How does an antibody grip a surface that mixes greasy side chains with charged ones? Our target, a bacterial RelE/ParE family toxin from a type II toxin-antitoxin system, posed that problem: aromatic rings on a helix, beside loops bearing lysines and polar groups that are costly to take out of water.

The target sequence was: MTYKIEILPSAWEDLKKIQDYYMIQFDLQTAKKVSNGIMNTIERLEDFPDSGSMTPDDWLNEQGYRMVISKKHVAIYRKIEDAIYIYHIADTQREYTKLFY

The starting antibody Fv was: VH: QVQLVQSGAEVKKPGASVKVSCKASGYTFTFYGINWVRQAPGQGLEWMGEILALNGETYYDEKFQGRVTMTRDTSISTAYMELSRLRSDDTAVYYCARRGDNGDFTFLYWGQGTTVTVSS VL: DIQMTQSPSFLSASVGDRVTITCRASQSIGLQLAWYQQKPEKAPKRLIYKISNLDSGVPSRFSGSGSGTEFTLTISSLQPEDFATYYCQQRGLETSTFGQGTKLEIK

Predicted complex (target, then binder):
């Protein structure tokens, strides 16, 4: 069964901020490499929806949130029925679970 | 209060391997990579590579590709750097380092250094 | 691969002097440029990150500037404790390169 990926507006905004950040700190090519890596990681969830890890936050885990990692970034998602919802994309340096509170 | 504490000095013969440890404290270990930098006597700083603590992914400088292996153990917040097939010109002080906060990618926190001497 | 070249390699100066150290990149780089001070048998200490931001506890006589391929560290009034070796560092996302160093000696 292939799951539908739904990138929520919050996650699109997160991705745009990440792209803009890496373009300024480094260059456009770096920003594209980072965003493509994140998108490829998210897209694998279509076929492997349960491949994500537990978050460091027990309550989020109990609510069904999981995370997948693309190098220095995490995408935090939840599987609901036959769709996967991407809620946030964040730098691993950040306290990313606090984005939900 | 971020602290990086490294293992003690090593004396090795050419052809051997060395494994240096770097124990981190004062922050969430999985949120940052650990970088390794070496300095031969009287020489400058040389970046060797980085390991991402969260997923174990590594980036090695070309000079060390094939000889360096970086690992970590998240249960004890410790990173390791192993350099194989040692040569006399691998004699150096080896540092671990961590980037700064707020998207600052250069190295704010440094370990105390580990002297590795390679001699016959 | 990006190369970082510092000049001068050695600098002799007196207490109170204004000192400038230059670092040139082989190609244009973004904002991830830092400066370090290292004293004998000590780990490097970062002074400046992202070109011009002073780290906490670093005296205000230190400043950084530059863009593109050319960057400078300036010490406005040299103090006895400033005699050390200085390094610039460029940081890419998956790579890093240090300059070869500038040894600052007392005249």
């Amino acid at each position: 069964m292939t799951y539908k990926i739904e990138i929520l507006p919050s996650a699109w905004e997160d991705l745009k901020k990440i792209q803009d950040y890496y373009m300024i700190q480094f260059d456009l090519q770096t920003a594209k490499k980072v965003s493509n890596g994140i998108m490829n990681t998210i897209e694998r969830l279509e076929d492997f929806p349960d491949s994500g890890s537990m978050t460091p936050d027990d309550w989020l885990n109990e609510q069904g949130y999981r995370m997948v990692i693309s190098k220095k970034h995490v995408a935090i998602y939840r599987k609901i029925e036959d769709a996967i919802y991407i809620y946030h994309i964040a730098d691993t340096q950040r306290e990313y679970t606090k984005l939900f509170y | 209060q971020v602290q990086l504490v490294q293992s003690g000095a090593e004396v090795k013969k050419p052809g051997a391997s060395v494994k240096v440890s770097c124990k981190a404290s004062g922050y969430t270990f999985t949120f940052y990579g650990i970088n390794w930098v070496r300095q031969a006597p009287g020489q400058g700083l040389e970046w060797m590579g980085e390991i991402l603590a969260l997923n174990g992914e590594t980036y090695y400088d070309e000079k060390f590709q094939g000889r360096v292996t970086m690992t970590r153990d998240t249960s004890i917040s410790t990173a390791y750097m192993e350099l194989s097939r040692l040569r006399s010109d691998d004699t150096a002080v080896y540092y671990c380092a961590r980037r700064g906060d707020n998207g600052d990618f250069t190295f704010l926190y440094w370990g105390q250094g580990t002297t590795v001497t390679v001699s016959s | 691969d990006i190369q970082m070249t510092q000049s001068p390699s050695f600098l002799s100066a007196s207490v109170g002097d204004r000192v400038t150290i230059t670092c040139r990149a082989s190609q244009s780089i973004g904002l991830q440029l830092a400066w370090y001070q290292q004293k004998p048998e000590k780990a490097p200490k970062r002074l400046i990150y992202k070109i011009s931001n002073l780290d906490s506890g670093v005296p205000s006589r230190f400043s950084g500037s530059g863009s593109g391929t050319e960057f400078t560290l300036t010490i406005s009034s040299l103090q006895p404790e400033d005699f050390a070796t200085y390094y610039c560092q460029q940081r890419g996302l998956e790579t890093s390169t240090f300059g070869q160093g500038t040894k600052l000696e007392i005249k």

Every structure and binding outcome here was predicted by computation, and none was measured. Numbering runs sequentially along each chain, without an antibody scheme. I will always label antibody residues heavy or light, so unlabelled residues belong to the toxin.

At the start, heavy Phe105 lay against Tyr21 and Phe26, and light Leu93 against Tyr22, Thr30 and Lys72. Heavy Glu50 formed a salt bridge with Lys72, which also had heavy Arg99 and light Arg91 nearby, while light Glu94 paired with Lys33 and Lys71. A script made each variant from the best design so far, which I will call the parent.

Against the parent, the heavy F31Y variant roughly tied on predicted affinity. This CDR-H1 ring already touched Gln93 and Glu95, and tyrosine also reached Thr92 and Tyr96. The wider contact brought no evident benefit, so the parent stayed.

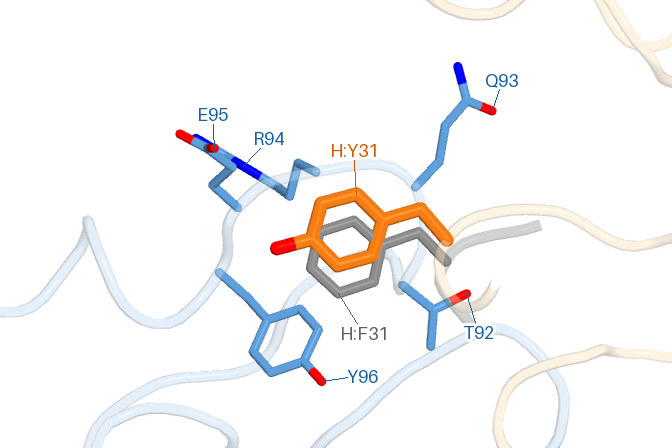
Heavy F31Y is shown with the old side chain gray, the new one orange, and target residues Thr92 through Tyr96 blue. The close-ups each come from a single predicted structure, whose polar contacts are dashed; the text follows the consensus of the predictions, so the two can differ.

Heavy F31H + light G92F was flagged as probably far looser than the parent. The substitutions put a more polar ring beside Gln93 and a bulky one where glycine had grazed Phe26. Crowding was plausible, but the complex could not be modelled reliably.

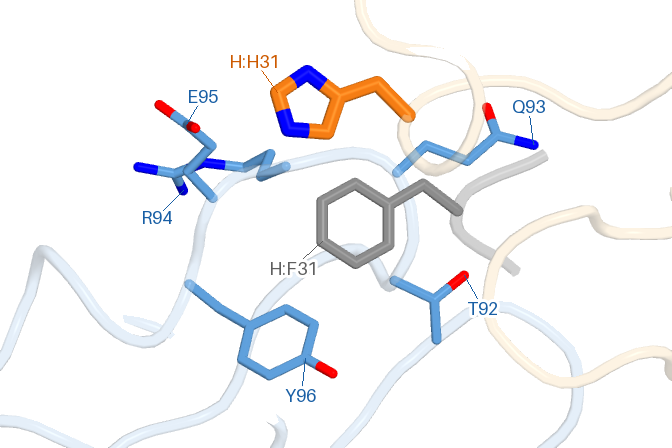
Heavy F31H is shown with target residues Thr92 through Tyr96.

In the light G30Y + light L93I variant, the predicted interaction was greatly weakened. Light Gly30 had skirted Ile24, Gln25 and Phe26, and light Leu93 had made a backbone hydrogen bond to Lys72. Added bulk or altered branching may have fitted badly, though no dependable structure emerged.

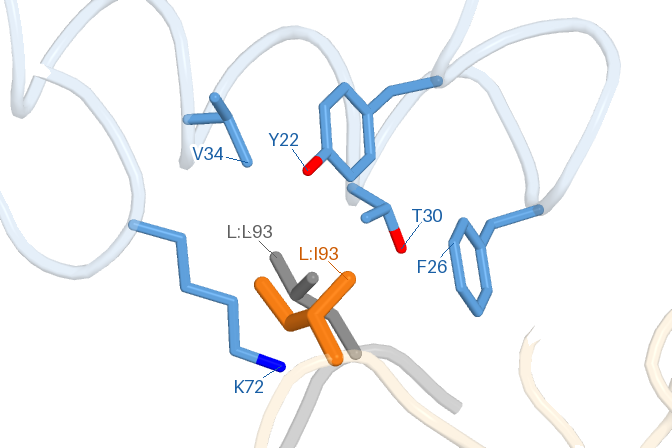
Light L93I is shown with target Tyr22, Phe26, Thr30, Val34 and Lys72.

Against the parent, heavy F31H + heavy L54Q + light E94Q lost heavily on predicted affinity. Besides changing the CDR-H1 ring, it made a hydrophobic neighbour of Ile69 polar and neutralized the partner of Lys33 and Lys71. Any of these could have hurt, and the new contacts were uncertain.

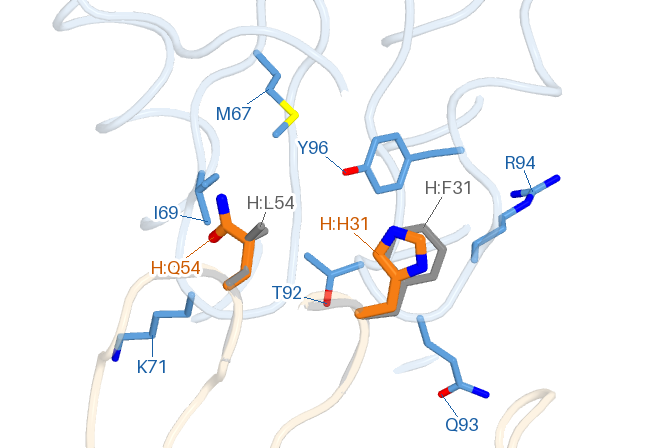
Heavy F31H + heavy L54Q is overlaid on the parent's pose, near target Ile69, Thr92 and Gln93.

Heavy E57Y + heavy Y59Q came out as probably looser than the parent. Both original CDR-H2 residues had rested against Lys71. The variant could not be placed with confidence, so I can only suggest that this lysine preferred its original arrangement of acid and ring.

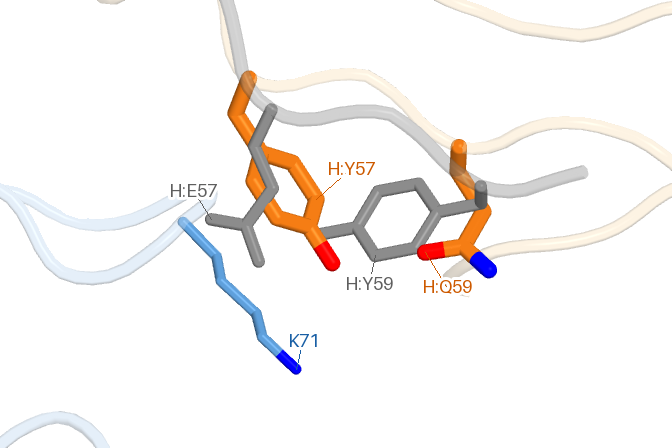
Heavy E57Y + heavy Y59Q is shown with target Lys71.

With heavy Y59R + heavy D101A + light G30L, the modelled interaction was much weaker. This put a positive charge by Lys71, removed an acid near Gln93 and enlarged a glycine beside the helix. A more positive antibody may have suited these lysines poorly, but its binding geometry remained unresolved.

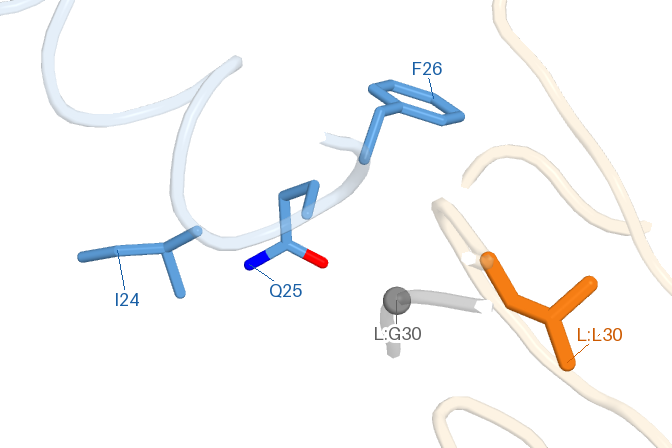
Light G30L is overlaid on the parent's pose, with target Ile24, Gln25 and Phe26.

Against the parent, heavy R99S won on predicted affinity by a wide margin and was carried forward. The CDR-H3 arginine had hydrogen-bonded to Gln93 while holding its positive charge close to Lys72. Serine kept a bond to Gln93 without that charge, so relief of repulsion was the likely explanation. Elsewhere, light Lys50 gained a hydrogen bond to Tyr21, while packing was lost between heavy Phe31 and Gln93, heavy Leu54 and Thr92, and heavy Tyr59 and Lys71.

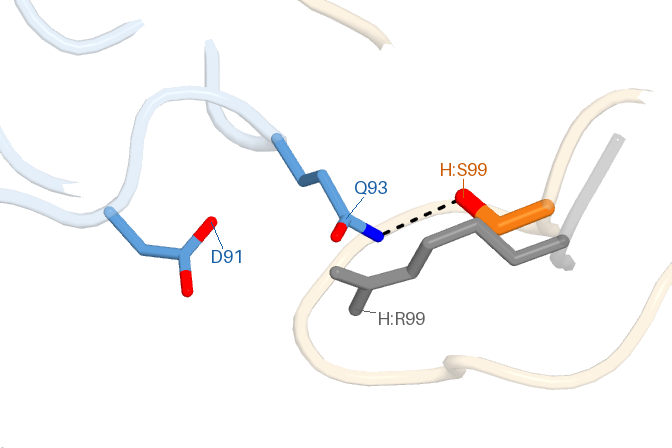
Heavy R99S is shown with target Asp91 and Gln93.

Heavy L52F + heavy N55I + light L31I was flagged as probably far looser than its parent. Heavy Phe52 kept Lys72 but lost Lys71, heavy Ile55 made no lasting contact, and light Ile31 held Gln25 but lost Ile24. The leucines' shapes may have fitted better, and a new salt bridge from heavy Glu57 to Lys71 did not compensate.

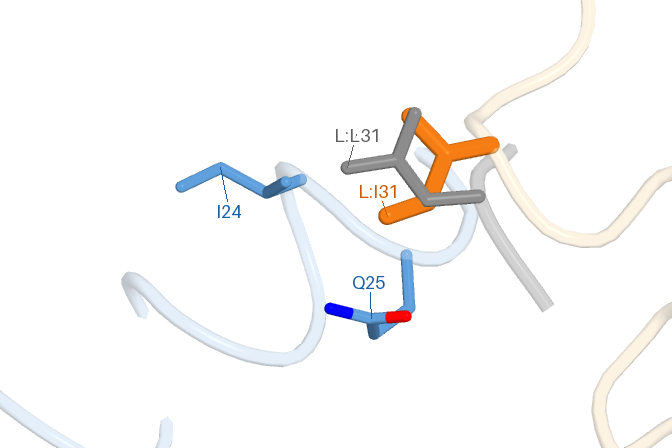
Light L31I is shown with target Ile24 and Gln25.

In the heavy T28I + heavy F31N + light T95S variant, the predicted interaction was strengthened, and this became the parent. Heavy Asn31 gave up the ring's contact with Tyr96, retained those with Thr92, and added a hydrogen bond from its amide to the Thr92 backbone. That bond was a plausible cause, since the other positions made no steady contact, but the substitutions were never separated.

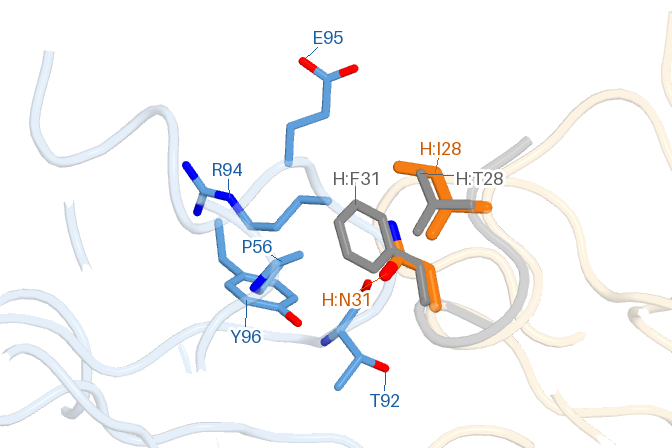
Heavy F31N + heavy T28I is shown with target Pro56, Thr92, Arg94, Glu95 and Tyr96.

Against the parent, heavy N102R + light E94G lost badly on predicted affinity. It introduced arginine near Arg94 and deleted the carboxylate bridging Lys33 and Lys71. Both changes looked electrostatically unfavorable, although there was no trustworthy complex to inspect.

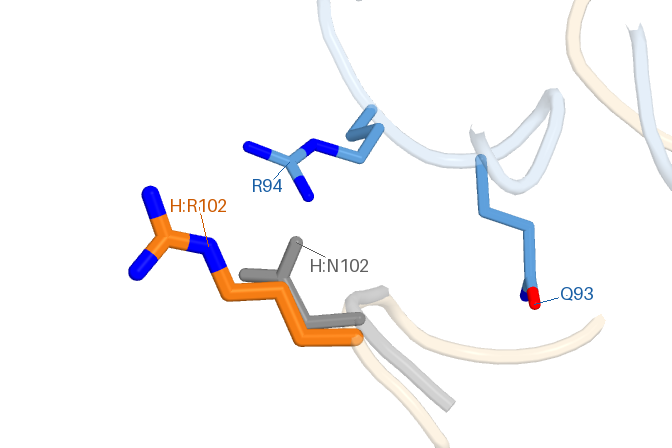
Heavy N102R is overlaid on the parent's pose, with target Gln93 and Arg94.

Heavy L54F + light R91F came out as probably looser than the parent. Heavy Phe54 reached beyond Ile69 to Ser53 and Met67, and light Phe91 removed a positive charge near Lys72 while only brushing the target. Those changes sounded helpful, and apart from heavy Asn55 losing its packing against Ile69, the contacts did little to explain the result.

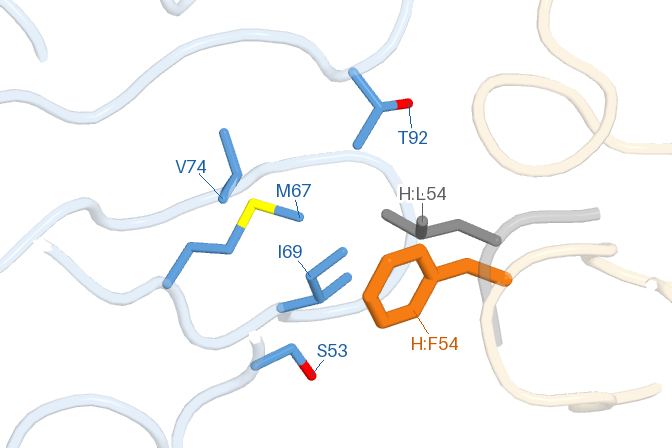
Heavy L54F is shown with target Ser53, Met67, Ile69, Val74 and Thr92.

In the heavy N102Y variant, the computed interaction was essentially preserved. Asparagine had skimmed Tyr21, Gln93 and Arg94, whereas tyrosine settled against Arg94. Aromatic rings often pair well with arginine, but this one earned no place in the parent.

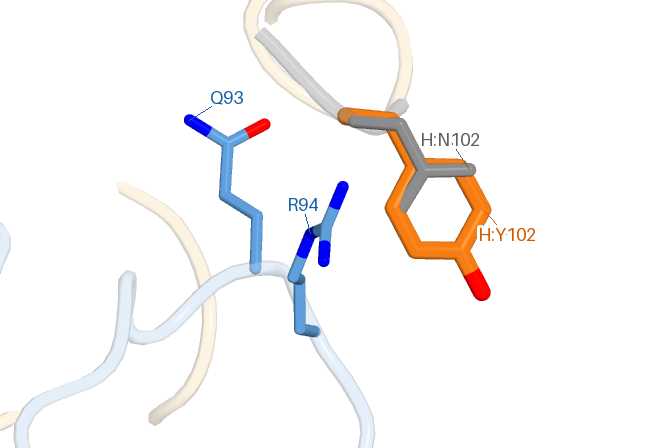
Heavy N102Y is shown with target Gln93 and Arg94.

Against the parent, heavy N102T + heavy F105L fell far behind on predicted affinity. Threonine gained a hydrogen bond to the Gln93 backbone, but leucine kept only Phe26 where phenylalanine had also reached Tyr22. Heavy Gly103 and light Lys50 both lost their hydrogen bonds to Tyr21, suggesting that the ring had helped seat the antibody on the helix.

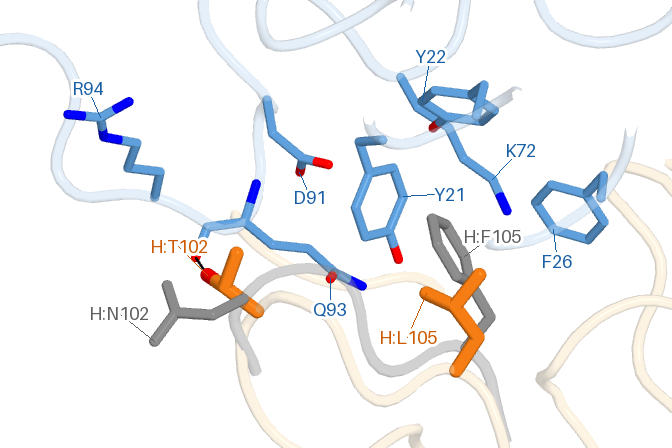
Heavy F105L + heavy N102T is shown with target residues including Tyr21, Tyr22, Phe26 and Gln93.

Heavy L108Y was flagged as probably indistinguishable from the parent and was not kept. Neither side chain at this CDR-H3 position consistently reached the toxin.

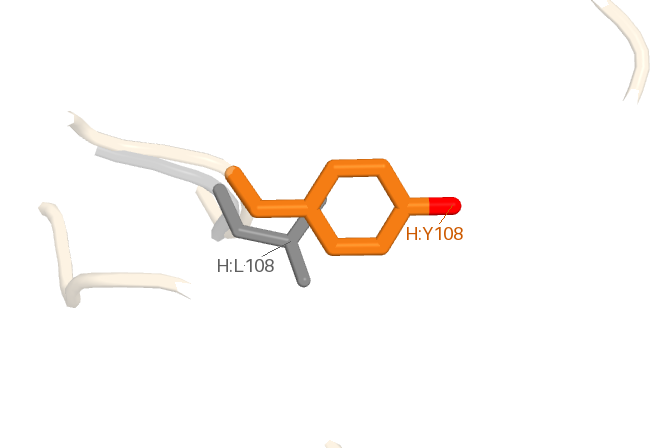
Heavy L108Y is shown with no target residue close enough to draw.

In the heavy G103K + light G92A + light E94Y variant, the predicted interaction was sharply weakened. Heavy Lys103 kept the backbone bond to Tyr21 and added packing there, and light Ala92 still only grazed Phe26. Light Tyr94 leaned on Lys71 but could not form the salt bridges, making their loss my leading suspect.

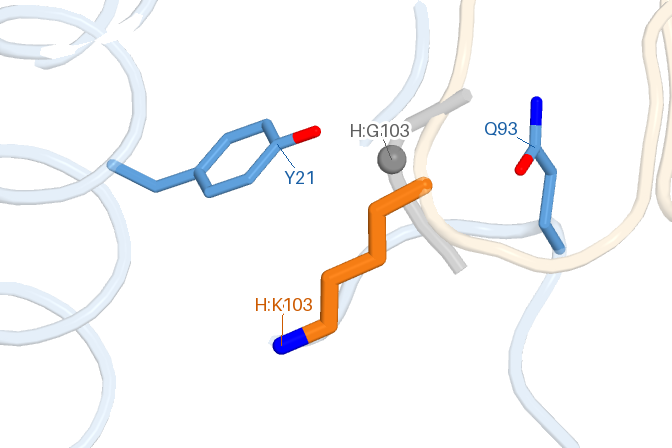
Heavy G103K is shown with target Tyr21 and Gln93.

Against the parent, heavy E50D lost heavily on predicted affinity. Aspartate carried the same charge on a side chain one methylene shorter, and the salt bridge to Lys72 disappeared. Heavy Asn31 also shifted from Thr92 to Gln93. Apparently this acid needed reach as well as charge.

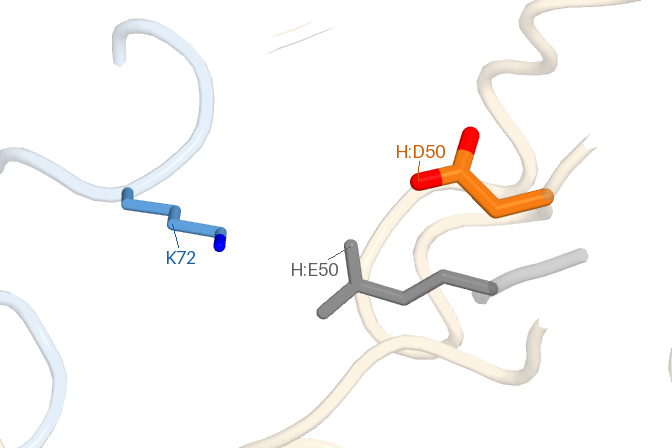
Heavy E50D is shown with target Lys72.

Heavy Y32Q + light L31H was predicted to be about as tight as the parent, which stayed. Histidine reproduced leucine's contacts with Ile24 and Gln25, while glutamine scarcely met Gln93, where tyrosine had rested. Heavy Asn31 and heavy Ser99 lost side-chain hydrogen bonds, perhaps offset by new packing elsewhere against Gln25, Phe26 and Gln93.

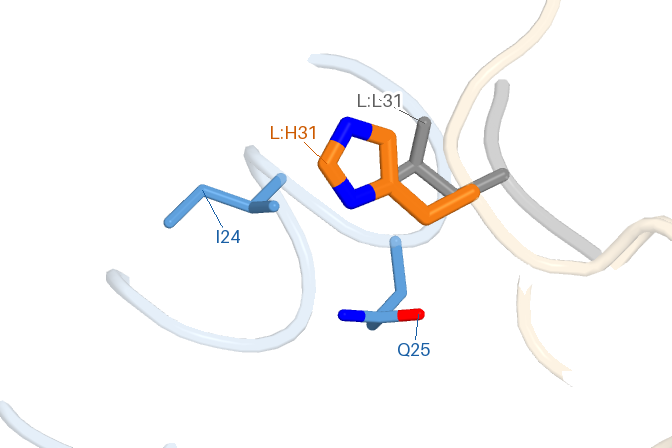
Light L31H is shown with target Ile24 and Gln25.

In the heavy N55S + heavy T106L variant, the predicted interaction was strengthened, and both substitutions were kept. Serine made less contact with Ile69 than asparagine had, and heavy position 106 had no steady target contact before or after. The contacts did not explain this gain.

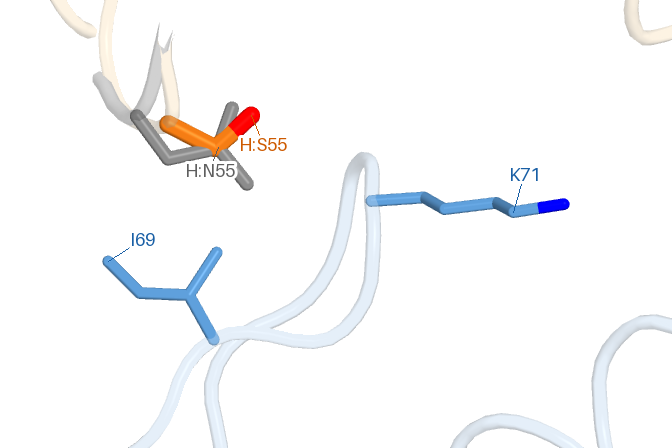
Heavy N55S is shown with target Ile69 and Lys71.

That variant was the best overall, predicted to bind far better than the start, with a confidently modelled interface. It carried heavy T28I + heavy F31N + heavy N55S + heavy R99S + heavy T106L + light T95S.

Its sequence was: VH: QVQLVQSGAEVKKPGASVKVSCKASGYIFTNYGINWVRQAPGQGLEWMGEILALSGETYYDEKFQGRVTMTRDTSISTAYMELSRLRSDDTAVYYCARSGDNGDFLFLYWGQGTTVTVSS VL: DIQMTQSPSFLSASVGDRVTITCRASQSIGLQLAWYQQKPEKAPKRLIYKISNLDSGVPSRFSGSGSGTEFTLTISSLQPEDFATYYCQQRGLESSTFGQGTKLEIK

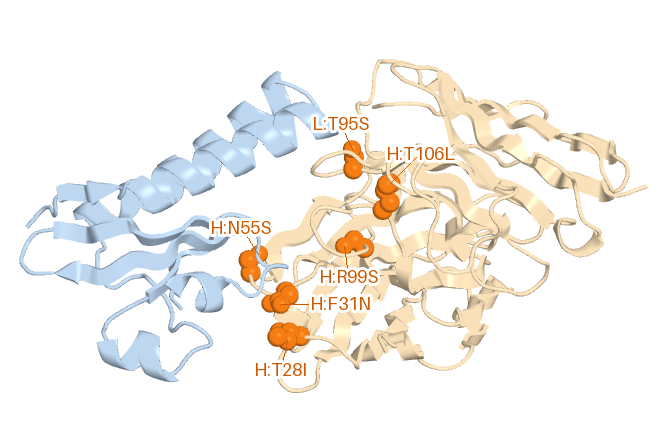
The final complex is shown with the target pale blue, the antibody pale orange, and side chains changed from the start as orange spheres.

So what did this target want? The predictions favored acids that reached its lysines: heavy Glu50 for Lys72 and, on evidence from combined substitutions, light Glu94 for Lys33 and Lys71. At heavy 99 they favored small, neutral serine over arginine. Along the helix, the favored design kept aromatic heavy Phe105, hydrophobic light Leu93, and hydrogen bonds to Tyr21 and Gln25. Polar heavy Asn31 beside Thr92 and small heavy Ser55 were favored only as parts of groups.

The predictions argued against shortening or removing those acids, and against combinations that added positive charge, shrank heavy Phe105 or enlarged the glycines beside the helix. Extra aromatic contact alone brought no predicted gain, whereas the clearest gain came with removing a positive charge near Lys72.